The starting design is a nanobody whose CDR3 loop and neighbouring framework lie against the helices of its target, a LysR-family regulatory helix-turn-helix protein from an unclassified Variovorax.

Target sequence: MHQMNSMDMNLLAALDALLSTGSVSAAAERMHLSAPAMSHTLARIREALGDSVLVRAGRKLIPTPRAQAMREPLRRLMADALLLM

Starting nanobody: EVQLVESGGGLVQPGGSLRLSCAASGRILILLFAGWYRQAPGKGRELVAGIDGDGSTTGYADSVKGRFTISRDNAKNTLYLQMNSLRPEDTAVYYCAFYLLAEIPDGPLIYKYWGQGTLVTVSS

A model of the two together, with the target as the first chain:
């Protein structure tokens, strides 16, 4: 395998997109994935983290408290990873 | 609580080799990106090598490409840096860092942990 570790990096990039947009469809577009593929990715993220990550609040999806708290560490991780690519 | 312990630093002649190790212990759910950083006297800390969670993707700063190799052993939660063809400008305190998922109540789900640093001196 010669592409980036798509599972780790794609999973984390997808998480960042989901938290930034608050929308599965917007995150999917940003990641060049179909909405069903992004929904499956969110399910994988939920299982890995043991957290809902995004919950419905009226018409919007908002981060859980724990998901909100991880945004800064996640952004730093993405920045470090990109510096070497 | 996660703890990182670096080892393998020391004094070496130019052209020599060293292998740094960084062992992580504690309650760890998933290891994510990890890297080696260095800080020379009077300079900022720079990322020199990085590796993804399963070890399949690595990256290097231009100054160390071809000389340094990062690797990890996830069964031991240990990160390695093989440093070959060392030069005096490689002299620095070397730090490992891990991003990881950890179960800490009411805390963020992703944490970054730093080692204490290990000194590498390349001098005749």
């Amino acid at each position: 395998m010669h592409q980036m570790n798509s599972m780790d990096m794609n999973l984390l990039a997808a998480l960042d997109a989901l938290l930034s947009t608050g929308s599965v469809s917007a995150a999917a577009e940003r990641m060049h994935l179909s909405a069903p593929a992004m929904s499956h990715t969110l399910a994988r993220i939920r299982e890995a983290l043991g957290d809902s990550v995004l919950v419905r609040a009226g018409r919007k999806l908002i981060p859980t408290p724990r998901a909100q708290a991880m945004r800064e560490p996640l952004r730093r991780l993405m920045a470090d990873a990109l510096l070497l690519m | 609580e996660v703890q990182l312990v670096e080892s393998g630093g020391g004094l070496v002649q130019p052209g020599g080799s060293l292998r740094l190790s960084c062992a992580a212990s504690g309650r760890i759910l998933i290891l994510l990106f990890a890297g080696w950083y260095r800080q020379a006297p009077g300079k900022g800390r720079e990322l020199v090598a990085g590796i993804d969670g399963d070890g399949s993707t690595t990256g290097y700063a231009d100054s160390v490409k071809g000389r340094f190799t990062i690797s990890r052993d996830n069964a031991k939660n240990t990160l390695y840096l093989q440093m070959n063809s060392l030069r005096p400008e490689d002299t620095a305190v070397y730090y490992c860092a891990f991003y990881l998922l950890a179960e800490i109540p009411d805390g963020p789900l992703i944490y970054k942990y730093w080692g204490q640093g290990t000194l590498v001196t390349v001098s005749s």

All structures and outcomes here are computed predictions, with no affinity measurements behind them. Numbering runs sequentially along each chain, not by an antibody scheme.

Binder Y37 and Y99 hydrogen-bond to target D80, which also forms a salt bridge with binder K112. Binder L32, F33 and Y99 surround target L77, while binder P108, L109 and I110 cover target M70. Each round edits the parent sequence, the best design so far, and edits carry forward only where stated.

## Round 1: position 31

The edit is L to N at position 31, a CDR1 residue without steady target contact. The variant underperforms in silico and cannot be placed reliably on the target. The contacts do not explain why.

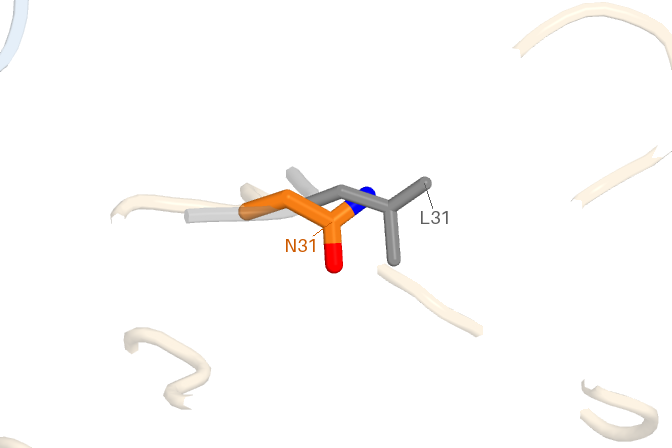
L to N at position 31, overlaid on the parent pose, with the old side chain gray, the new orange, and no target residue (otherwise blue) near enough to draw. Throughout, dashed lines are the polar contacts of just the one model drawn; the text goes by what most predictions agree on, which may be fewer bonds.

## Round 2: position 59

G to Y at position 59 replaces a CDR2 glycine that grazes target L84. The predicted effect is negative. No dependable pose emerges, perhaps because the ring lacks room.

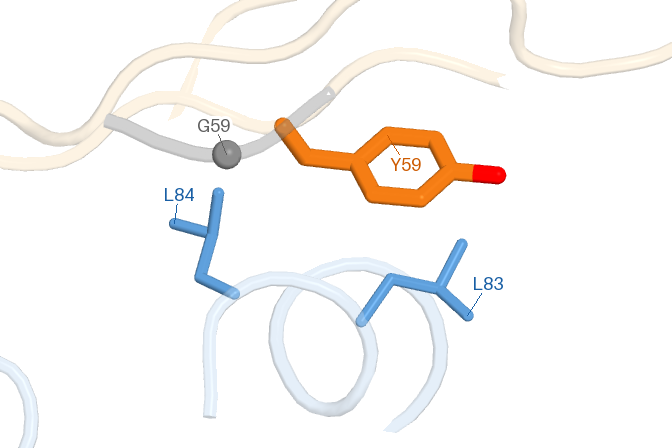
G to Y at position 59, beside target L83 and L84.

## Round 3: position 32

L to Y at position 32 alters a side chain resting on target L77. This is computed to be unfavorable, and the placement becomes uncertain. A larger, more polar residue may fit this hydrophobic spot poorly.

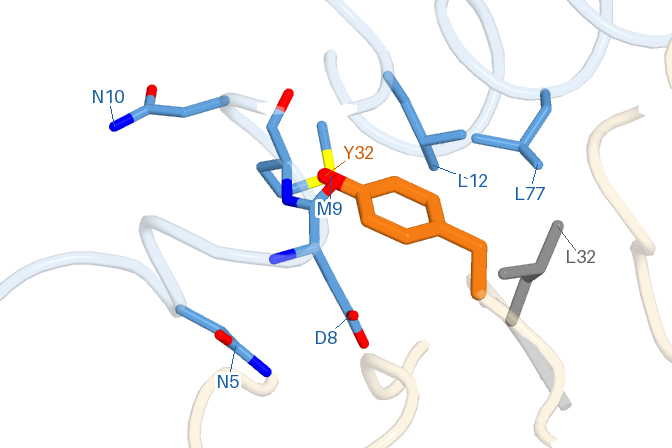
L to Y at position 32, overlaid on the parent pose near target M9, L12 and L77.

## Round 4: positions 33, 59, 99, 109

The edits are F to V at position 33, G to M at 59, Y to V at 99 and L to F at 109. On the target, the phenylalanine touches L77, D80, A81 and L84; the glycine, faintly, L84; the tyrosine R76, L77 and D80; and the leucine L49, D51, R66 and M70. The set is predicted to diminish binding, leaving no clear pose. Shrinking two aromatic contacts may contribute, but no edit is isolated.

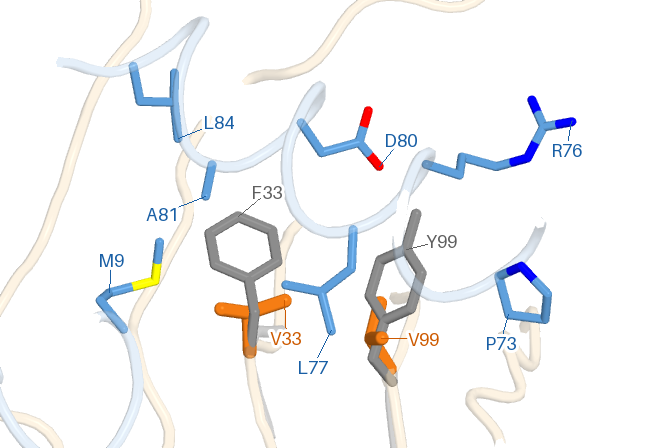
F to V at position 33 and Y to V at 99, overlaid on the parent pose near target L77, D80 and A81.

## Round 5: position 111

Y to R at position 111 changes a CDR3 residue with no lasting target contact. The variant outperforms in silico and becomes the parent sequence.

The arginine finds no steady partner either, but the nanobody shifts. Binder I30 gains target S6, M7 and A48, while binder F33, P108 and L109 lose target L84, A69 and L49, respectively. The benefit seems indirect, possibly from CDR1 engaging the target's N-terminal loop.

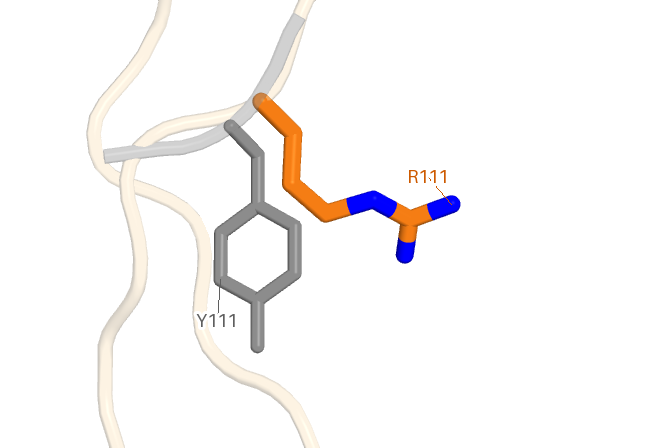
Y to R at position 111, with no target residue near enough to draw.

## Round 6: positions 30, 31, 58, 99

This round combines I to V at position 30, L to T at 31, T to Y at 58 and Y to H at 99. The first two residues hold the target's N5–M7 stretch, the threonine brushes target M85, and the tyrosine meets target R76, L77 and D80. The predicted effect is strongly negative. With no trustworthy pose, the cause remains unassigned.

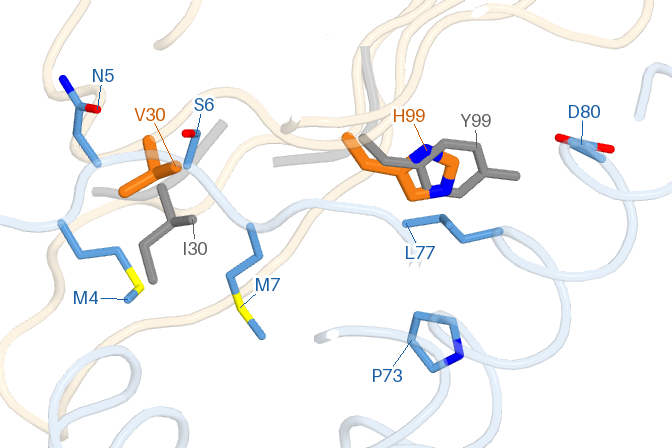
I to V at position 30 and Y to H at 99, overlaid on the parent pose near target N5–M7, L77 and D80.

## Round 7: position 110

I to M at position 110 replaces a side chain lying against target M70 and P73. The variant underperforms in silico. Methionine keeps both contacts and adds target L74, but binder I30 loses target A48. The stiffer, branched isoleucine may seat the binder better.

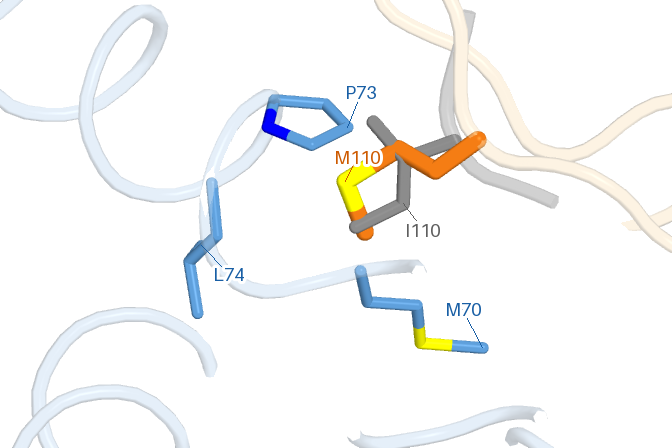
I to M at position 110, with target M70, P73 and L74.

## Round 8: position 99

Y to I at position 99 exchanges the ring that leans on target R76 and L77 and hydrogen-bonds to D80. The edit is computed to be highly unfavorable, with no settled pose. Hydrophobicity alone apparently cannot replace the ring and its hydroxyl.

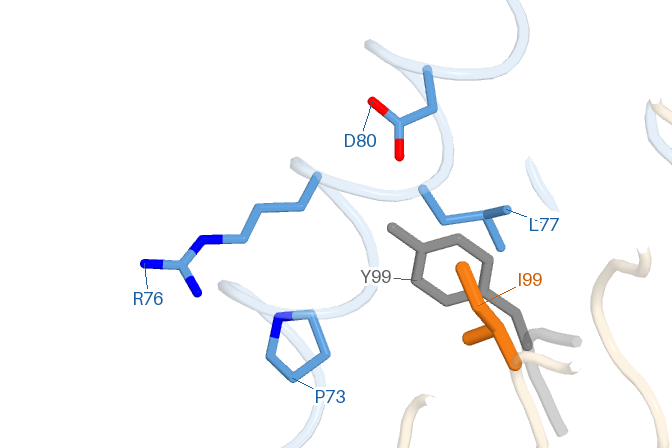
Y to I at position 99, with target R76, L77 and D80.

## Round 9: position 109

L to R at position 109 puts a charge where leucine touches target A69. Predicted binding is essentially unchanged, and the parent sequence stays. Arginine only skims A69, and binder P108 stops packing against target R66, suggesting that these contacts contribute little.

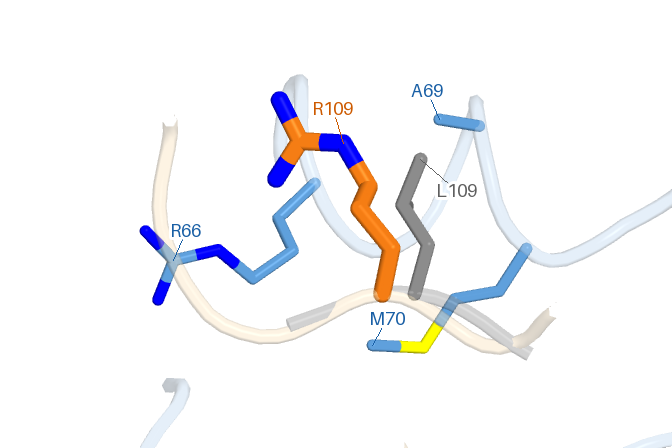
L to R at position 109, with target R66, A69 and M70.

## Round 10: positions 57, 99, 105, 108

The edits are T to I at position 57, Y to L at 99, P to S at 105 and P to D at 108. Binder T57 touches target M85, Y99 bonds to target D80, P105 has no steady partner, and P108's backbone bonds to target R66. The variant underperforms badly in silico and its pose is unresolved. Losing the tyrosine could suffice, given round 8.

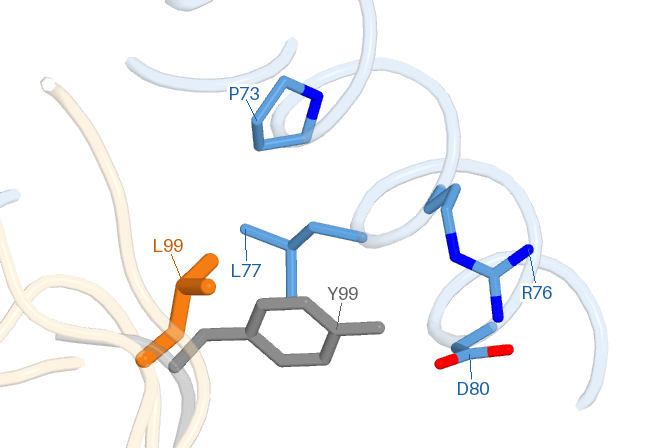
Y to L at position 99, with target R76, L77 and D80.

## Round 11: positions 31, 58, 101, 104

L to N at position 31 comes with T to I at 58, L to I at 101 and I to G at 104. Binder L31 pairs its backbone with target N5 and M7, T58 grazes target M85, L101 touches target L49, and I104 lacks steady contact. The combination is predicted to boost binding, and all four edits carry forward.

Binder N31 keeps the pairing, adds a hydrogen bond to the target N5 backbone and contacts target S6. Binder I101 retains target L49, while I58 and G104 have no steady partners. Elsewhere, binder I110 gains target L74 and binder T57 loses its packing against target M85. Asparagine, unfavorable in round 1, may suit the shifted pose, though the other edits could be responsible.

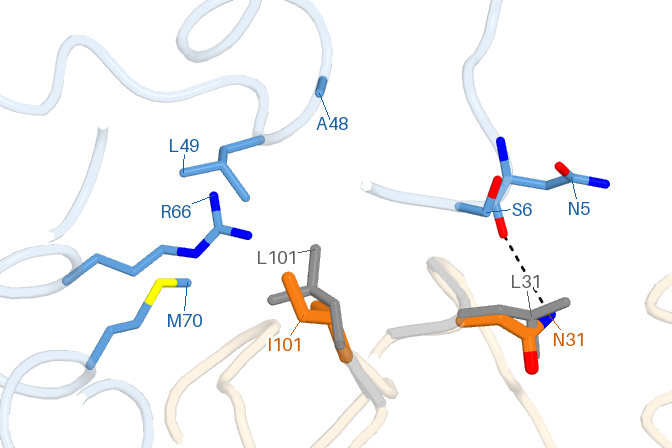
L to N at position 31 and L to I at 101, with target N5, S6 and L49.

## Round 12: position 99

Y to D at position 99 replaces the partner of target R76, L77 and D80. The predicted effect is sharply negative, and no reliable pose results. Aspartate gives up the ring and probably repels D80.

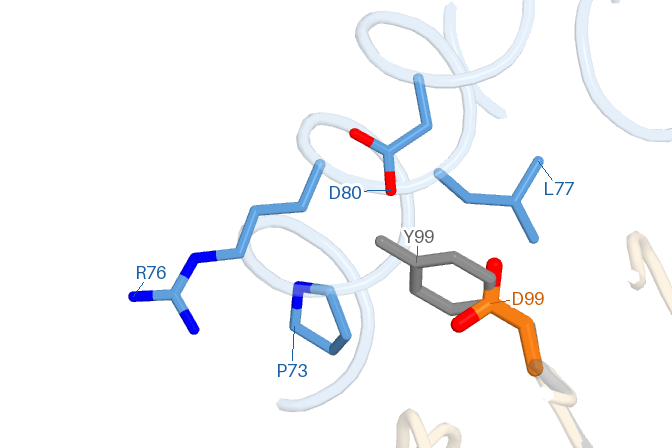
Y to D at position 99, overlaid on the parent pose near target R76, L77 and D80.

## Round 13: positions 31, 52, 53, 110

The edits are N to S at position 31, D to N at 52, G to H at 53 and I to Y at 110. The first three residues line target N5–M9, and the isoleucine covers target M70, P73 and L74. Together the edits are computed to be highly unfavorable.

The nanobody moves: its H53 bonds to the target N5 backbone and its Y110 to target D80, but its S31 and N52 lose steady contact. The new bonds apparently cannot offset the disrupted hold on the N-terminal segment.

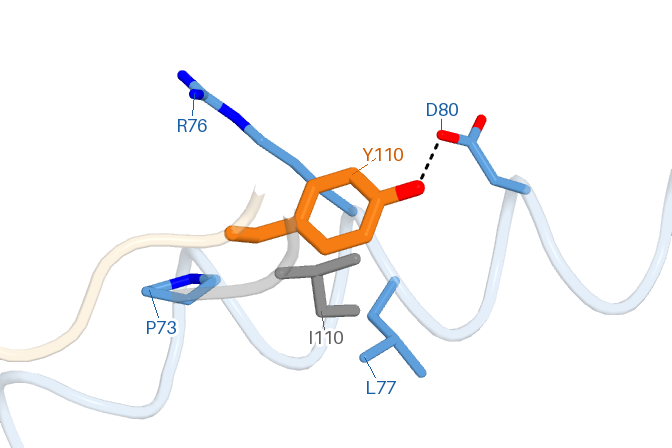
I to Y at position 110, with the parent overlaid on the new pose near target P73, R76, L77 and D80.

## Round 14: position 53

G to F at position 53 enlarges a residue lightly touching target S6 and M7. This is predicted to diminish binding greatly. The ring contacts target S6, M7 and D8, but binder N31 loses its backbone pairing, suggesting that bulk here pries the loop from CDR1.

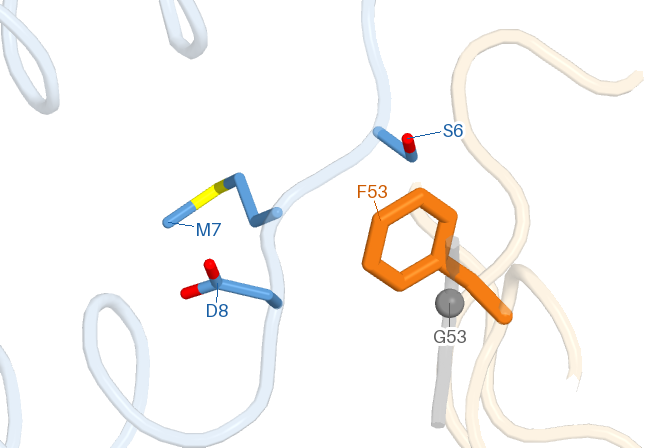
G to F at position 53, with target S6, M7 and D8.

## Round 15: positions 52, 53, 99, 101

D to L at position 52 joins G to S at 53, Y to L at 99 and I to L at 101. The first two residues border target S6–M9, the tyrosine bonds to target D80, and the isoleucine touches target L49. The variant underperforms severely in silico, without a credible pose. Lost hydrogen bonds at 52 and 99 are plausible causes.

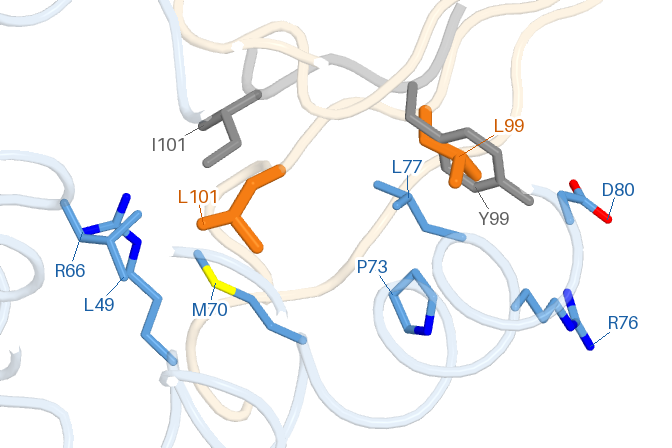
Y to L at position 99 and I to L at 101, overlaid on the parent pose near target L49, L77 and D80.

## Round 16: positions 30, 57, 99, 105

The edits are I to L at position 30, T to I at 57, Y to L at 99 and P to D at 105. Binder I30 lies along target N5–M7, T57 brushes target M9 and M85, Y99 holds target D80, and P105 lacks a steady partner. The predicted effect is strongly negative. Placement is uncertain, and tyrosine loss is again a suspect.

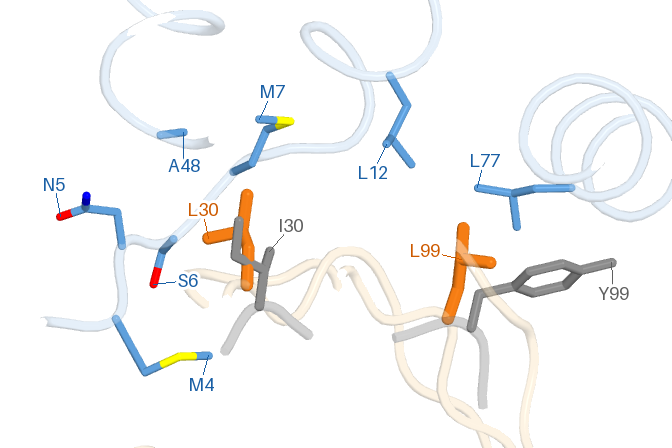
I to L at position 30 and Y to L at 99, with target N5–M7 and L77.

## Round 17: position 56

S to R at position 56 changes a CDR2 residue just reaching target D8. The edit is computed to be favorable and is kept. Arginine makes no steady contact, although binder L109 gains target A69. Its charge may ease repulsion between binder D54 and target D8, but the contacts do not establish this.

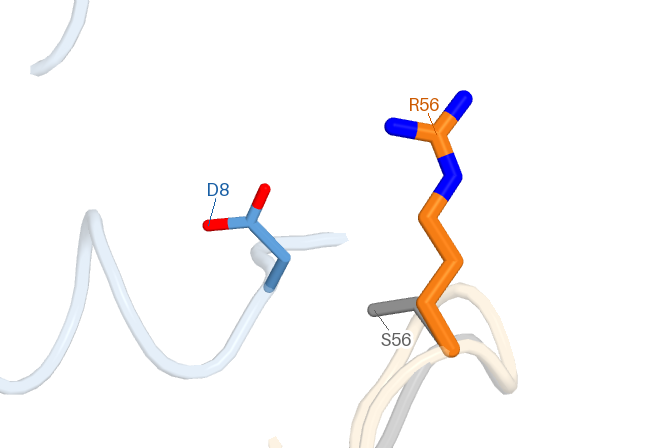
S to R at position 56, near target D8.

## Round 18: position 59

G to I at position 59 adds a branched side chain where glycine skims target L84. The variant underperforms heavily in silico and has no convincing pose. As with tyrosine and methionine here, crowding or lost backbone freedom may be responsible.

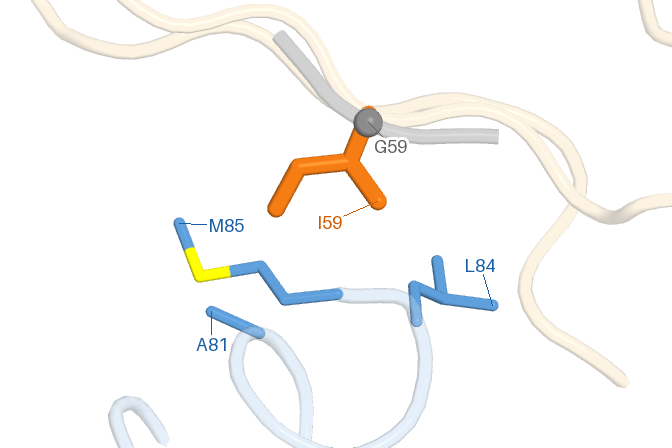
G to I at position 59, with target A81, L84 and M85.

## The resulting design

The best design, from round 17, carries N31, R56, I58, I101, G104 and R111. It far outperforms the start in silico, and its interface is modelled with confidence.

Final sequence: EVQLVESGGGLVQPGGSLRLSCAASGRILINLFAGWYRQAPGKGRELVAGIDGDGRTIGYADSVKGRFTISRDNAKNTLYLQMNSLRPEDTAVYYCAFYLIAEGPDGPLIRKYWGQGTLVTVSS

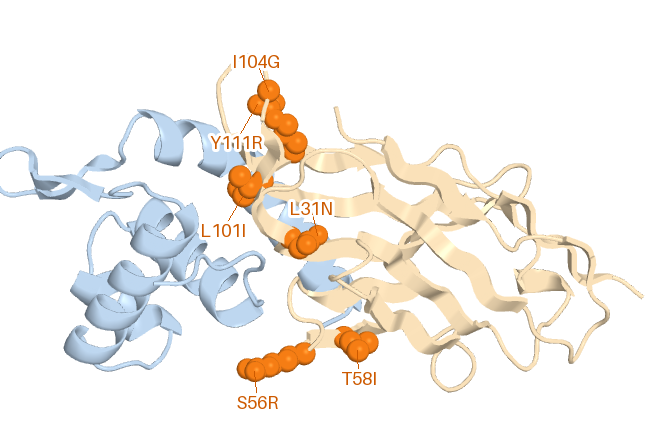
The final complex, with the target pale blue, the binder pale orange and side chains differing from the start as orange spheres.

## What this target wants

The predictions favor a binder that holds two regions. On the helices, binder Y99 supplies a ring and a hydroxyl, joining Y37 and K112 around target D80. Hydrophobic binder L32, F33, I101 and I110 cover the surface from target M70 to A81. Along the target's N5–M9 segment, binder I30 provides packing, while N31, D52 and G53 hydrogen-bond to the backbone.

Arginine is favored at binder positions 56 and 111 without steady contact, and tolerated at 109. The predictions disfavor replacing Y99, putting bulky residues at G53 or G59, and using tyrosine at 32 or methionine at 110. Added contacts appear not to pay when they loosen the hold on the target's N-terminal loop.